# Nanobody mutations against an excinuclease ATPase subunit

The target was an excinuclease ATPase subunit from Niveibacterium, possibly a single domain of it.

Target sequence: MKRQLLLAAMAVSLAAPVCARDTELHLPIQDAMNRADAQAKLNDGVKFYFGKQKYGKVDKSLGDDVANTKTNAFNKSDEEACYWTFLSAMIKLQEKAKKLGADAVVDIESYYKKEPFVSDTEFECHAGGLMAGVALRGRYVKLK

Starting nanobody, numbered sequentially like the target: EVQLVESGGGLVQAGGSLRLSCVASGIISRSDSMAWYRQPPGNERDWVATITFDLTEYADSVKGRFTVSRDNAKNTLYLQMNSLEPEDTATYYCWDFNREIWGQGTLVTVSS

The two are predicted to dock like this:
């Protein structure tokens, strides 16, 4: 069957070792946000509030969202892969907030595989040999 | 079922350039992490480059010579390869991190 060559190419993912490794890390949000790449990319007028961090009066709630991202972990430390992956999730939240006219994303929590981890200071990341994953749930708002 | 199809490989002399394409049969978002990997003959598959939004990252061996990019309107990922070296000889694969799918590969041969 002519599609067998395409299936064989798809089966090359078998070269992924038993990357069943799923190391759960809790990493400091402040360290992630202070990285040069985060400073360069998370500067588009959207404020971010994690866990129970206080924010001002809400003028309008524009809906909830989950930003779920996976990126490269190959030949990286787990922490480096996680910081990169967190940034990707934050950019997704920022772009959606801008599109909706929100000026903040509030009540942000980790939400990997729909399991909440609520923290003012840490995010949850899952790292393996090939990729790292971060999921962030938040609410888009306009603040007064 | 989304599939990834690479093209643009071929034979090129050292110092030359090639541009690889990876076309997805379904929609890829700017937020989807996509990557290029390569497998030299008889060796393990190695990471080459990743793109998420306009964030790009490269293996040390290709920094400054290769550029990953994409055109989301065409569901296409690109790899521009300049200053090619014989050590770049490999089958090049496209990878979608969220869907966890590979393309079929395209062979690049760099002659001395």

All structures and binding effects were computed, and none has been checked by experiment.

## F to S at position 53 and F to I at position 97

Together, these mutations left predicted binding about the same. In CDR2, F53 had covered the target's helical residues I91, K92 and E95, whereas serine kept only I91 and hydrogen-bonded to the target's S88 backbone. In CDR3, I97 preserved the phenylalanine's contacts with target strand residues K70, T71, N72 and M131. Gains and losses may have cancelled, and the starting design was kept.

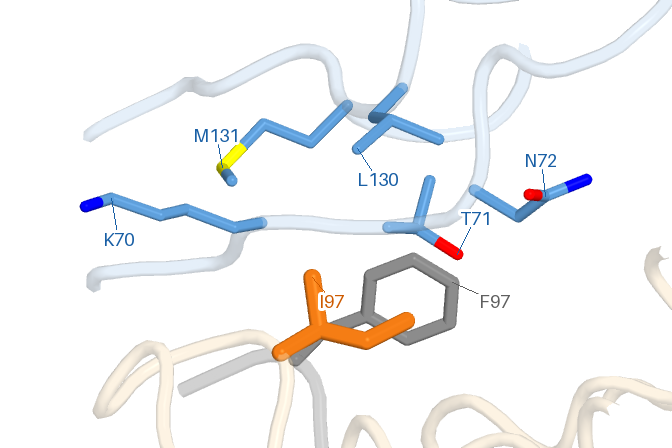
F to I at position 97, with the old side chain gray, the new one orange, and target residues including K70, N72 and M131 blue. Here and below, any dashes link polar atoms that lie close in one sampled model; only those that persist from model to model count as bonds in the text.

## F to Y at position 97

Tyrosine here was predicted to improve binding. It lay against the same target residues, K70, T71, N72 and M131. A hydroxyl-bearing ring may suit this partly polar surface, although no new hydrogen bond explained the gain. This became the best design so far.

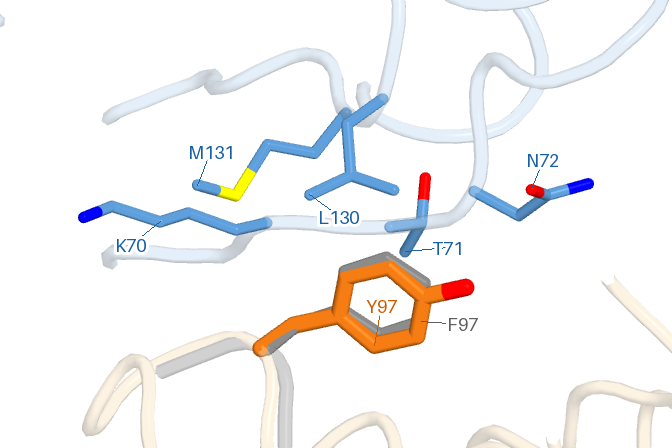
F to Y at position 97, beside target K70, T71, N72 and M131.

## L to M at position 55

This CDR2 mutation also improved predicted binding and was carried forward. In the Y97 design, leucine touched the target's K41 and W84, and methionine reached I91 as well. Its longer, unbranched side chain probably fitted the hydrophobic helix face more easily.

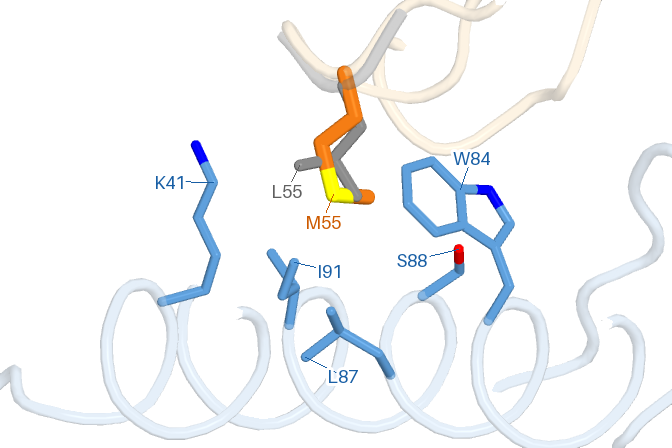
L to M at position 55, near target K41, W84 and I91.

## S to D at position 31

Aspartate at this CDR1 position was predicted to impair binding, and it was set aside. Serine had rested against the target's K92, and aspartate kept that contact while adding a salt bridge. The contacts did not explain the loss, though an exposed ion pair often barely repays the cost of shedding water.

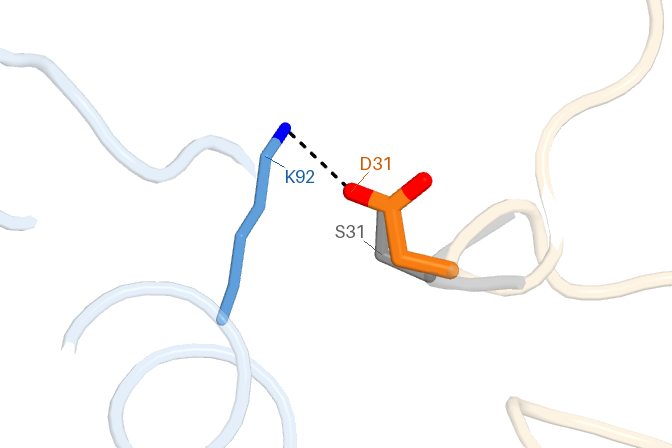
S to D at position 31, next to target K92.

## S to D at position 31 and D to G at position 54

Predicted binding improved with this pair, which joined Y97 and M55 in the best design so far. D31 still lay against the target's K92, now with a backbone hydrogen bond. In CDR2, the salt bridge from D54 to target K41 gave way to a hydrogen bond from the glycine backbone.

Nearby, the binder's T52 gained packing on target W84, and both T52 and the F53 backbone hydrogen-bonded to target S88. The binder's R30 lost its salt bridge to target E95, and M55 left target K41. Since D31 alone had been unfavorable, glycine made the difference in this background, perhaps by letting CDR2 settle against the helix.

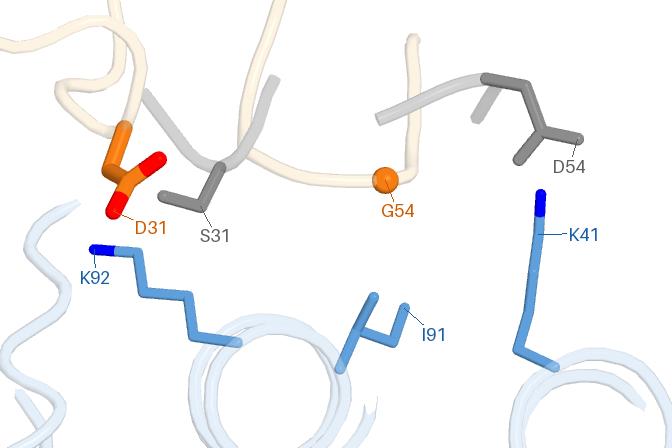
S to D at position 31 and D to G at position 54, with target K41, I91 and K92.

## R to G at position 30

Predicted binding was essentially unchanged, so arginine stayed. This CDR1 side chain had sat near the target's K99, another positive charge, while glycine made no lasting contact. Any repulsion that was relieved seemed to matter little.

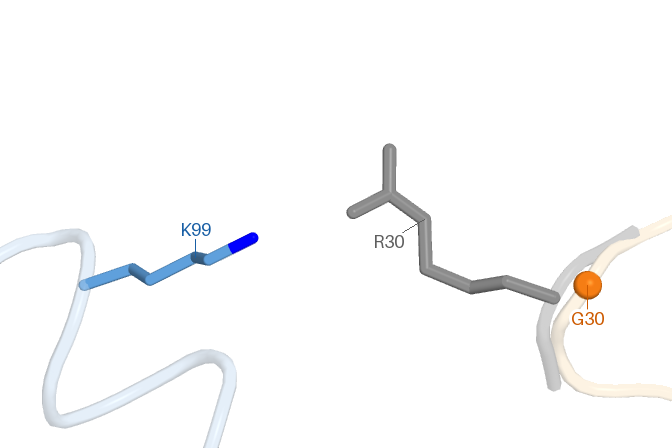
R to G at position 30, near target K99.

## S to T at position 33 and E to D at position 57

This mutant was predicted to impair binding severely and was dropped. In CDR1, T33 kept serine's hydrogen bond to the target's K70 backbone and its contact with T71. It also pressed on K70, which the binder's Y97 no longer touched.

In CDR2, the shorter D57 retained the salt bridge to target K76 and packing on W84, but lost the hydrogen bond to N72. The binder's Y97 bonded to that asparagine instead. This mutant alone could not separate the two effects.

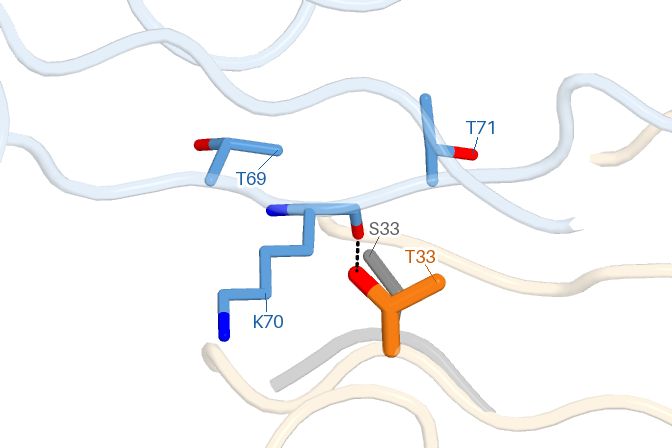
S to T at position 33, beside target T69, K70 and T71.

## Y to K at position 97

Lysine sharply impaired predicted binding. Tyrosine had spanned the target's K70, T71, N72 and M131, but the mutant could not be placed reliably on the target. Losing the ring and bringing a positive charge near K70 were both plausible causes. Y97 remained.

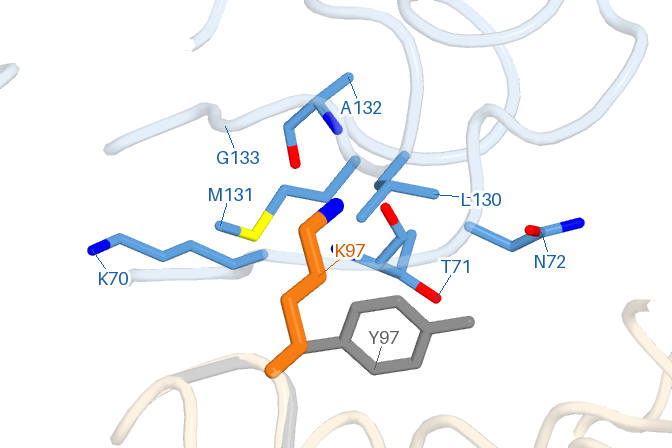
Y to K at position 97, overlaid on the earlier pose near target K70, N72 and M131.

## M to I at position 55

A large loss of binding was predicted for isoleucine, so methionine was retained. M55 by now touched the target's W84, L87, S88 and I91, whereas isoleucine reached only W84. The hydrogen bonds from binder residues T52 and F53 to target S88 also disappeared. Branching close to the backbone probably kept the loop from seating.

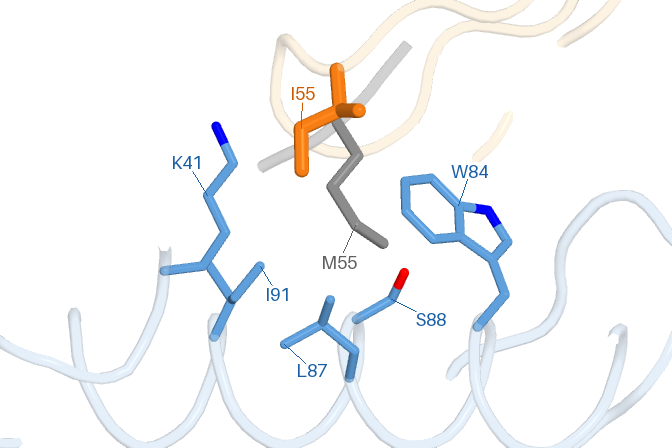
M to I at position 55, with target W84, L87, S88 and I91.

## F to L at position 53

Leucine was predicted to impair binding greatly and was not kept. Like phenylalanine, it touched the target's I91, K92 and E95, but the backbone hydrogen bond to S88 was gone. The ring may have held this loop in place, although serine had been tolerated in the earlier double mutant, before CDR2 changed.

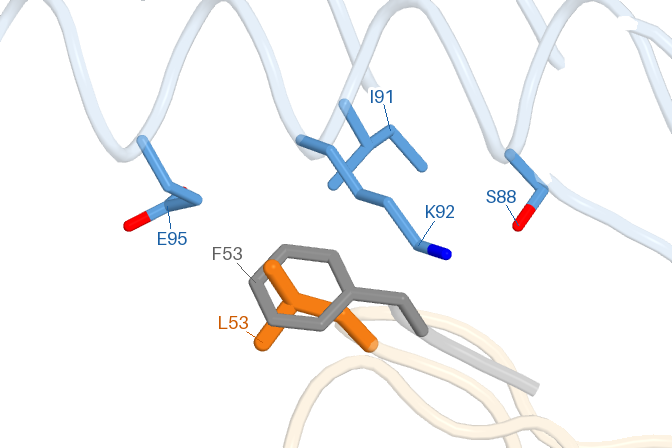
F to L at position 53, against target S88, I91, K92 and E95.

## Y to L at position 97

Predicted binding fell steeply, and tyrosine stayed. Leucine kept contact with the target's K70, T71 and M131 but lost N72. The hydrogen bond from binder E57 to N72 also vanished, and a new one from binder Y37 did not compensate. Coverage of N72 may have mattered, since phenylalanine, tyrosine and isoleucine had all provided it.

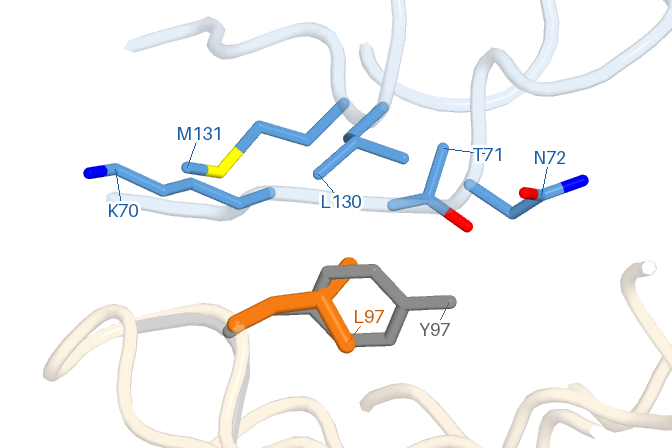
Y to L at position 97, beside target K70, T71, N72 and M131.

## Y to N at position 97

Asparagine, too, was predicted to impair binding severely and was discarded. No dependable model of the complex emerged, so its contacts were unknown. A small amide probably could not replace tyrosine's broad packing from target K70 across to M131.

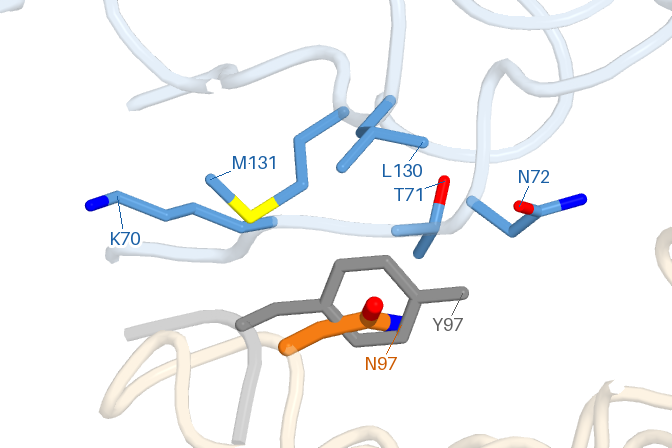
Y to N at position 97, with target K70, T71, N72 and M131.

## G to E at position 54

This mutation brought a large predicted loss of binding, leaving glycine in place. Glutamate found no stable partner, and the backbone hydrogen bond to target K41 was lost. So were the bonds from binder T52 and F53 to target S88. As with aspartate, a side chain here seemed to disfavor the loop shape that glycine allowed.

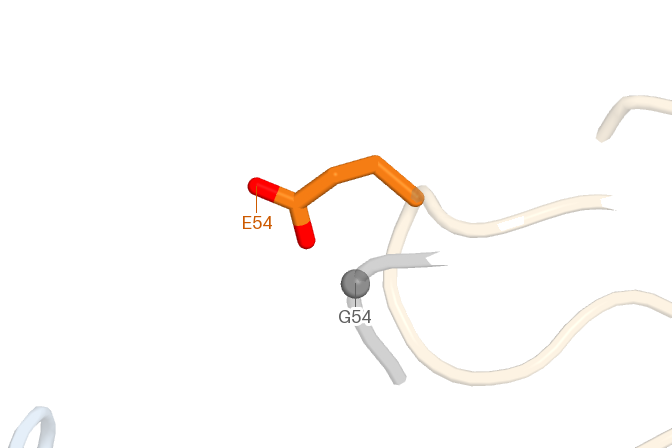
G to E at position 54, with the earlier binder overlaid on the new pose.

## S to T at position 33

On its own, threonine strongly impaired predicted binding and was not adopted. It preserved serine's hydrogen bond to the target's K70 backbone and its contact with T71, and added packing on K70. The contacts gave no clear cause, but the extra methyl group may have crowded the strand. This mutation could thus have accounted for the earlier loss with D57.

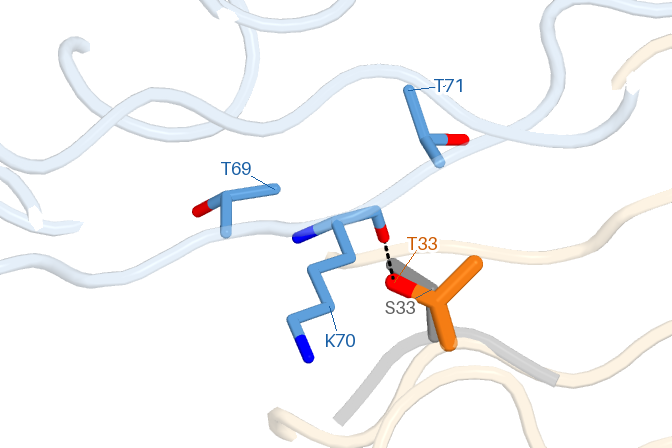
S to T at position 33, alongside target T69, K70 and T71.

## S to F at position 33

Phenylalanine was likewise predicted to impair binding heavily, so serine remained. The ring lay on the target's T69 and K70, giving up the backbone hydrogen bond and the T71 contact. The binder's D31, E57 and Y97 also lost interactions, suggesting that the bulk had shifted the interface.

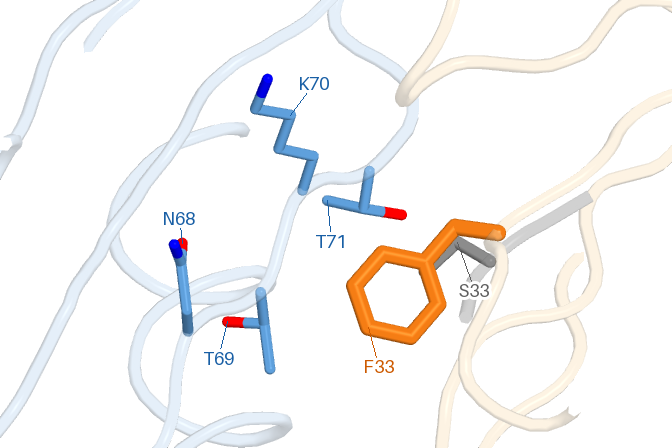
F in place of S at position 33, near target N68, T69, K70 and T71.

## T to L at position 52 and E to D at position 57

Together these mutations were predicted to impair binding drastically, and neither was kept. T52 had hydrogen-bonded to the target's T71 and S88 and touched W84, whereas leucine, lacking a hydroxyl, merely rested on S88. D57 held the salt bridge to target K76 but lost N72 and W84. The binder's backbone bonds from F53 and G54 also broke. Either mutation could have been responsible.

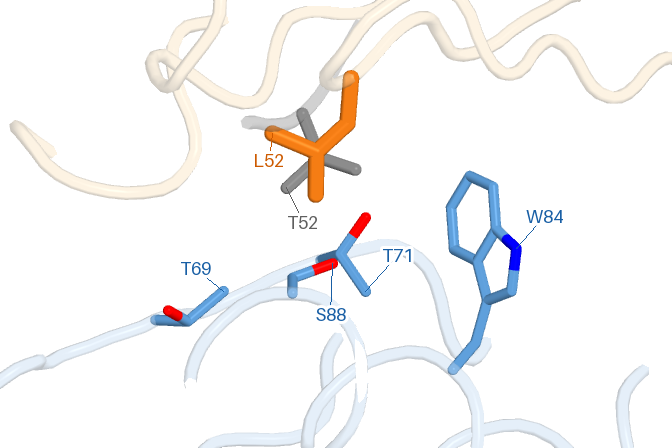
T to L at position 52, among target T69, T71, W84 and S88.

## What the predictions favored at this target

The best design overall carried S to D at position 31, D to G at position 54, L to M at position 55 and F to Y at position 97. It was predicted to bind far better than the starting nanobody, with a confidently modeled interface.

Final sequence: EVQLVESGGGLVQAGGSLRLSCVASGIISRDDSMAWYRQPPGNERDWVATITFGMTEYADSVKGRFTVSRDNAKNTLYLQMNSLEPEDTATYYCWDYNREIWGQGTLVTVSS

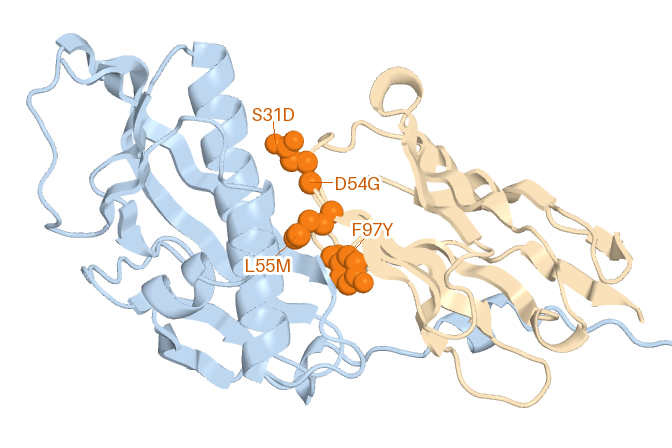
The final complex, with the target pale blue, the binder pale orange and the mutated side chains as orange spheres.

Along the target's helix from W84 to E95, the predictions favored a flexible, hydrophobic methionine at binder position 55 and phenylalanine at 53. Glycine at 54 and threonine at 52 accompanied a hydrogen-bond network to target K41, T71 and S88. Aspartate at 31 was favorable only together with that glycine, and position 30 appeared tolerant.

On the target's strands, the models preferred tyrosine at binder position 97, covering K70 through N72 and M131, and a small serine at 33, bonding to the K70 backbone. The binder's E57 linked target N72, K76 and W84, though it was never mutated alone. Binder residues W47 and T50 also packed on N72 but went untested.

The predictions argued against larger residues at 33, acidic side chains at 54, isoleucine at 55, leucine at 53, and lysine, asparagine or leucine at 97. Salt bridges to the target's lysines were a poor guide, since one from binder E100 to K70 appeared in several strongly disfavored mutants. Close fit and backbone hydrogen bonds seemed to count for more.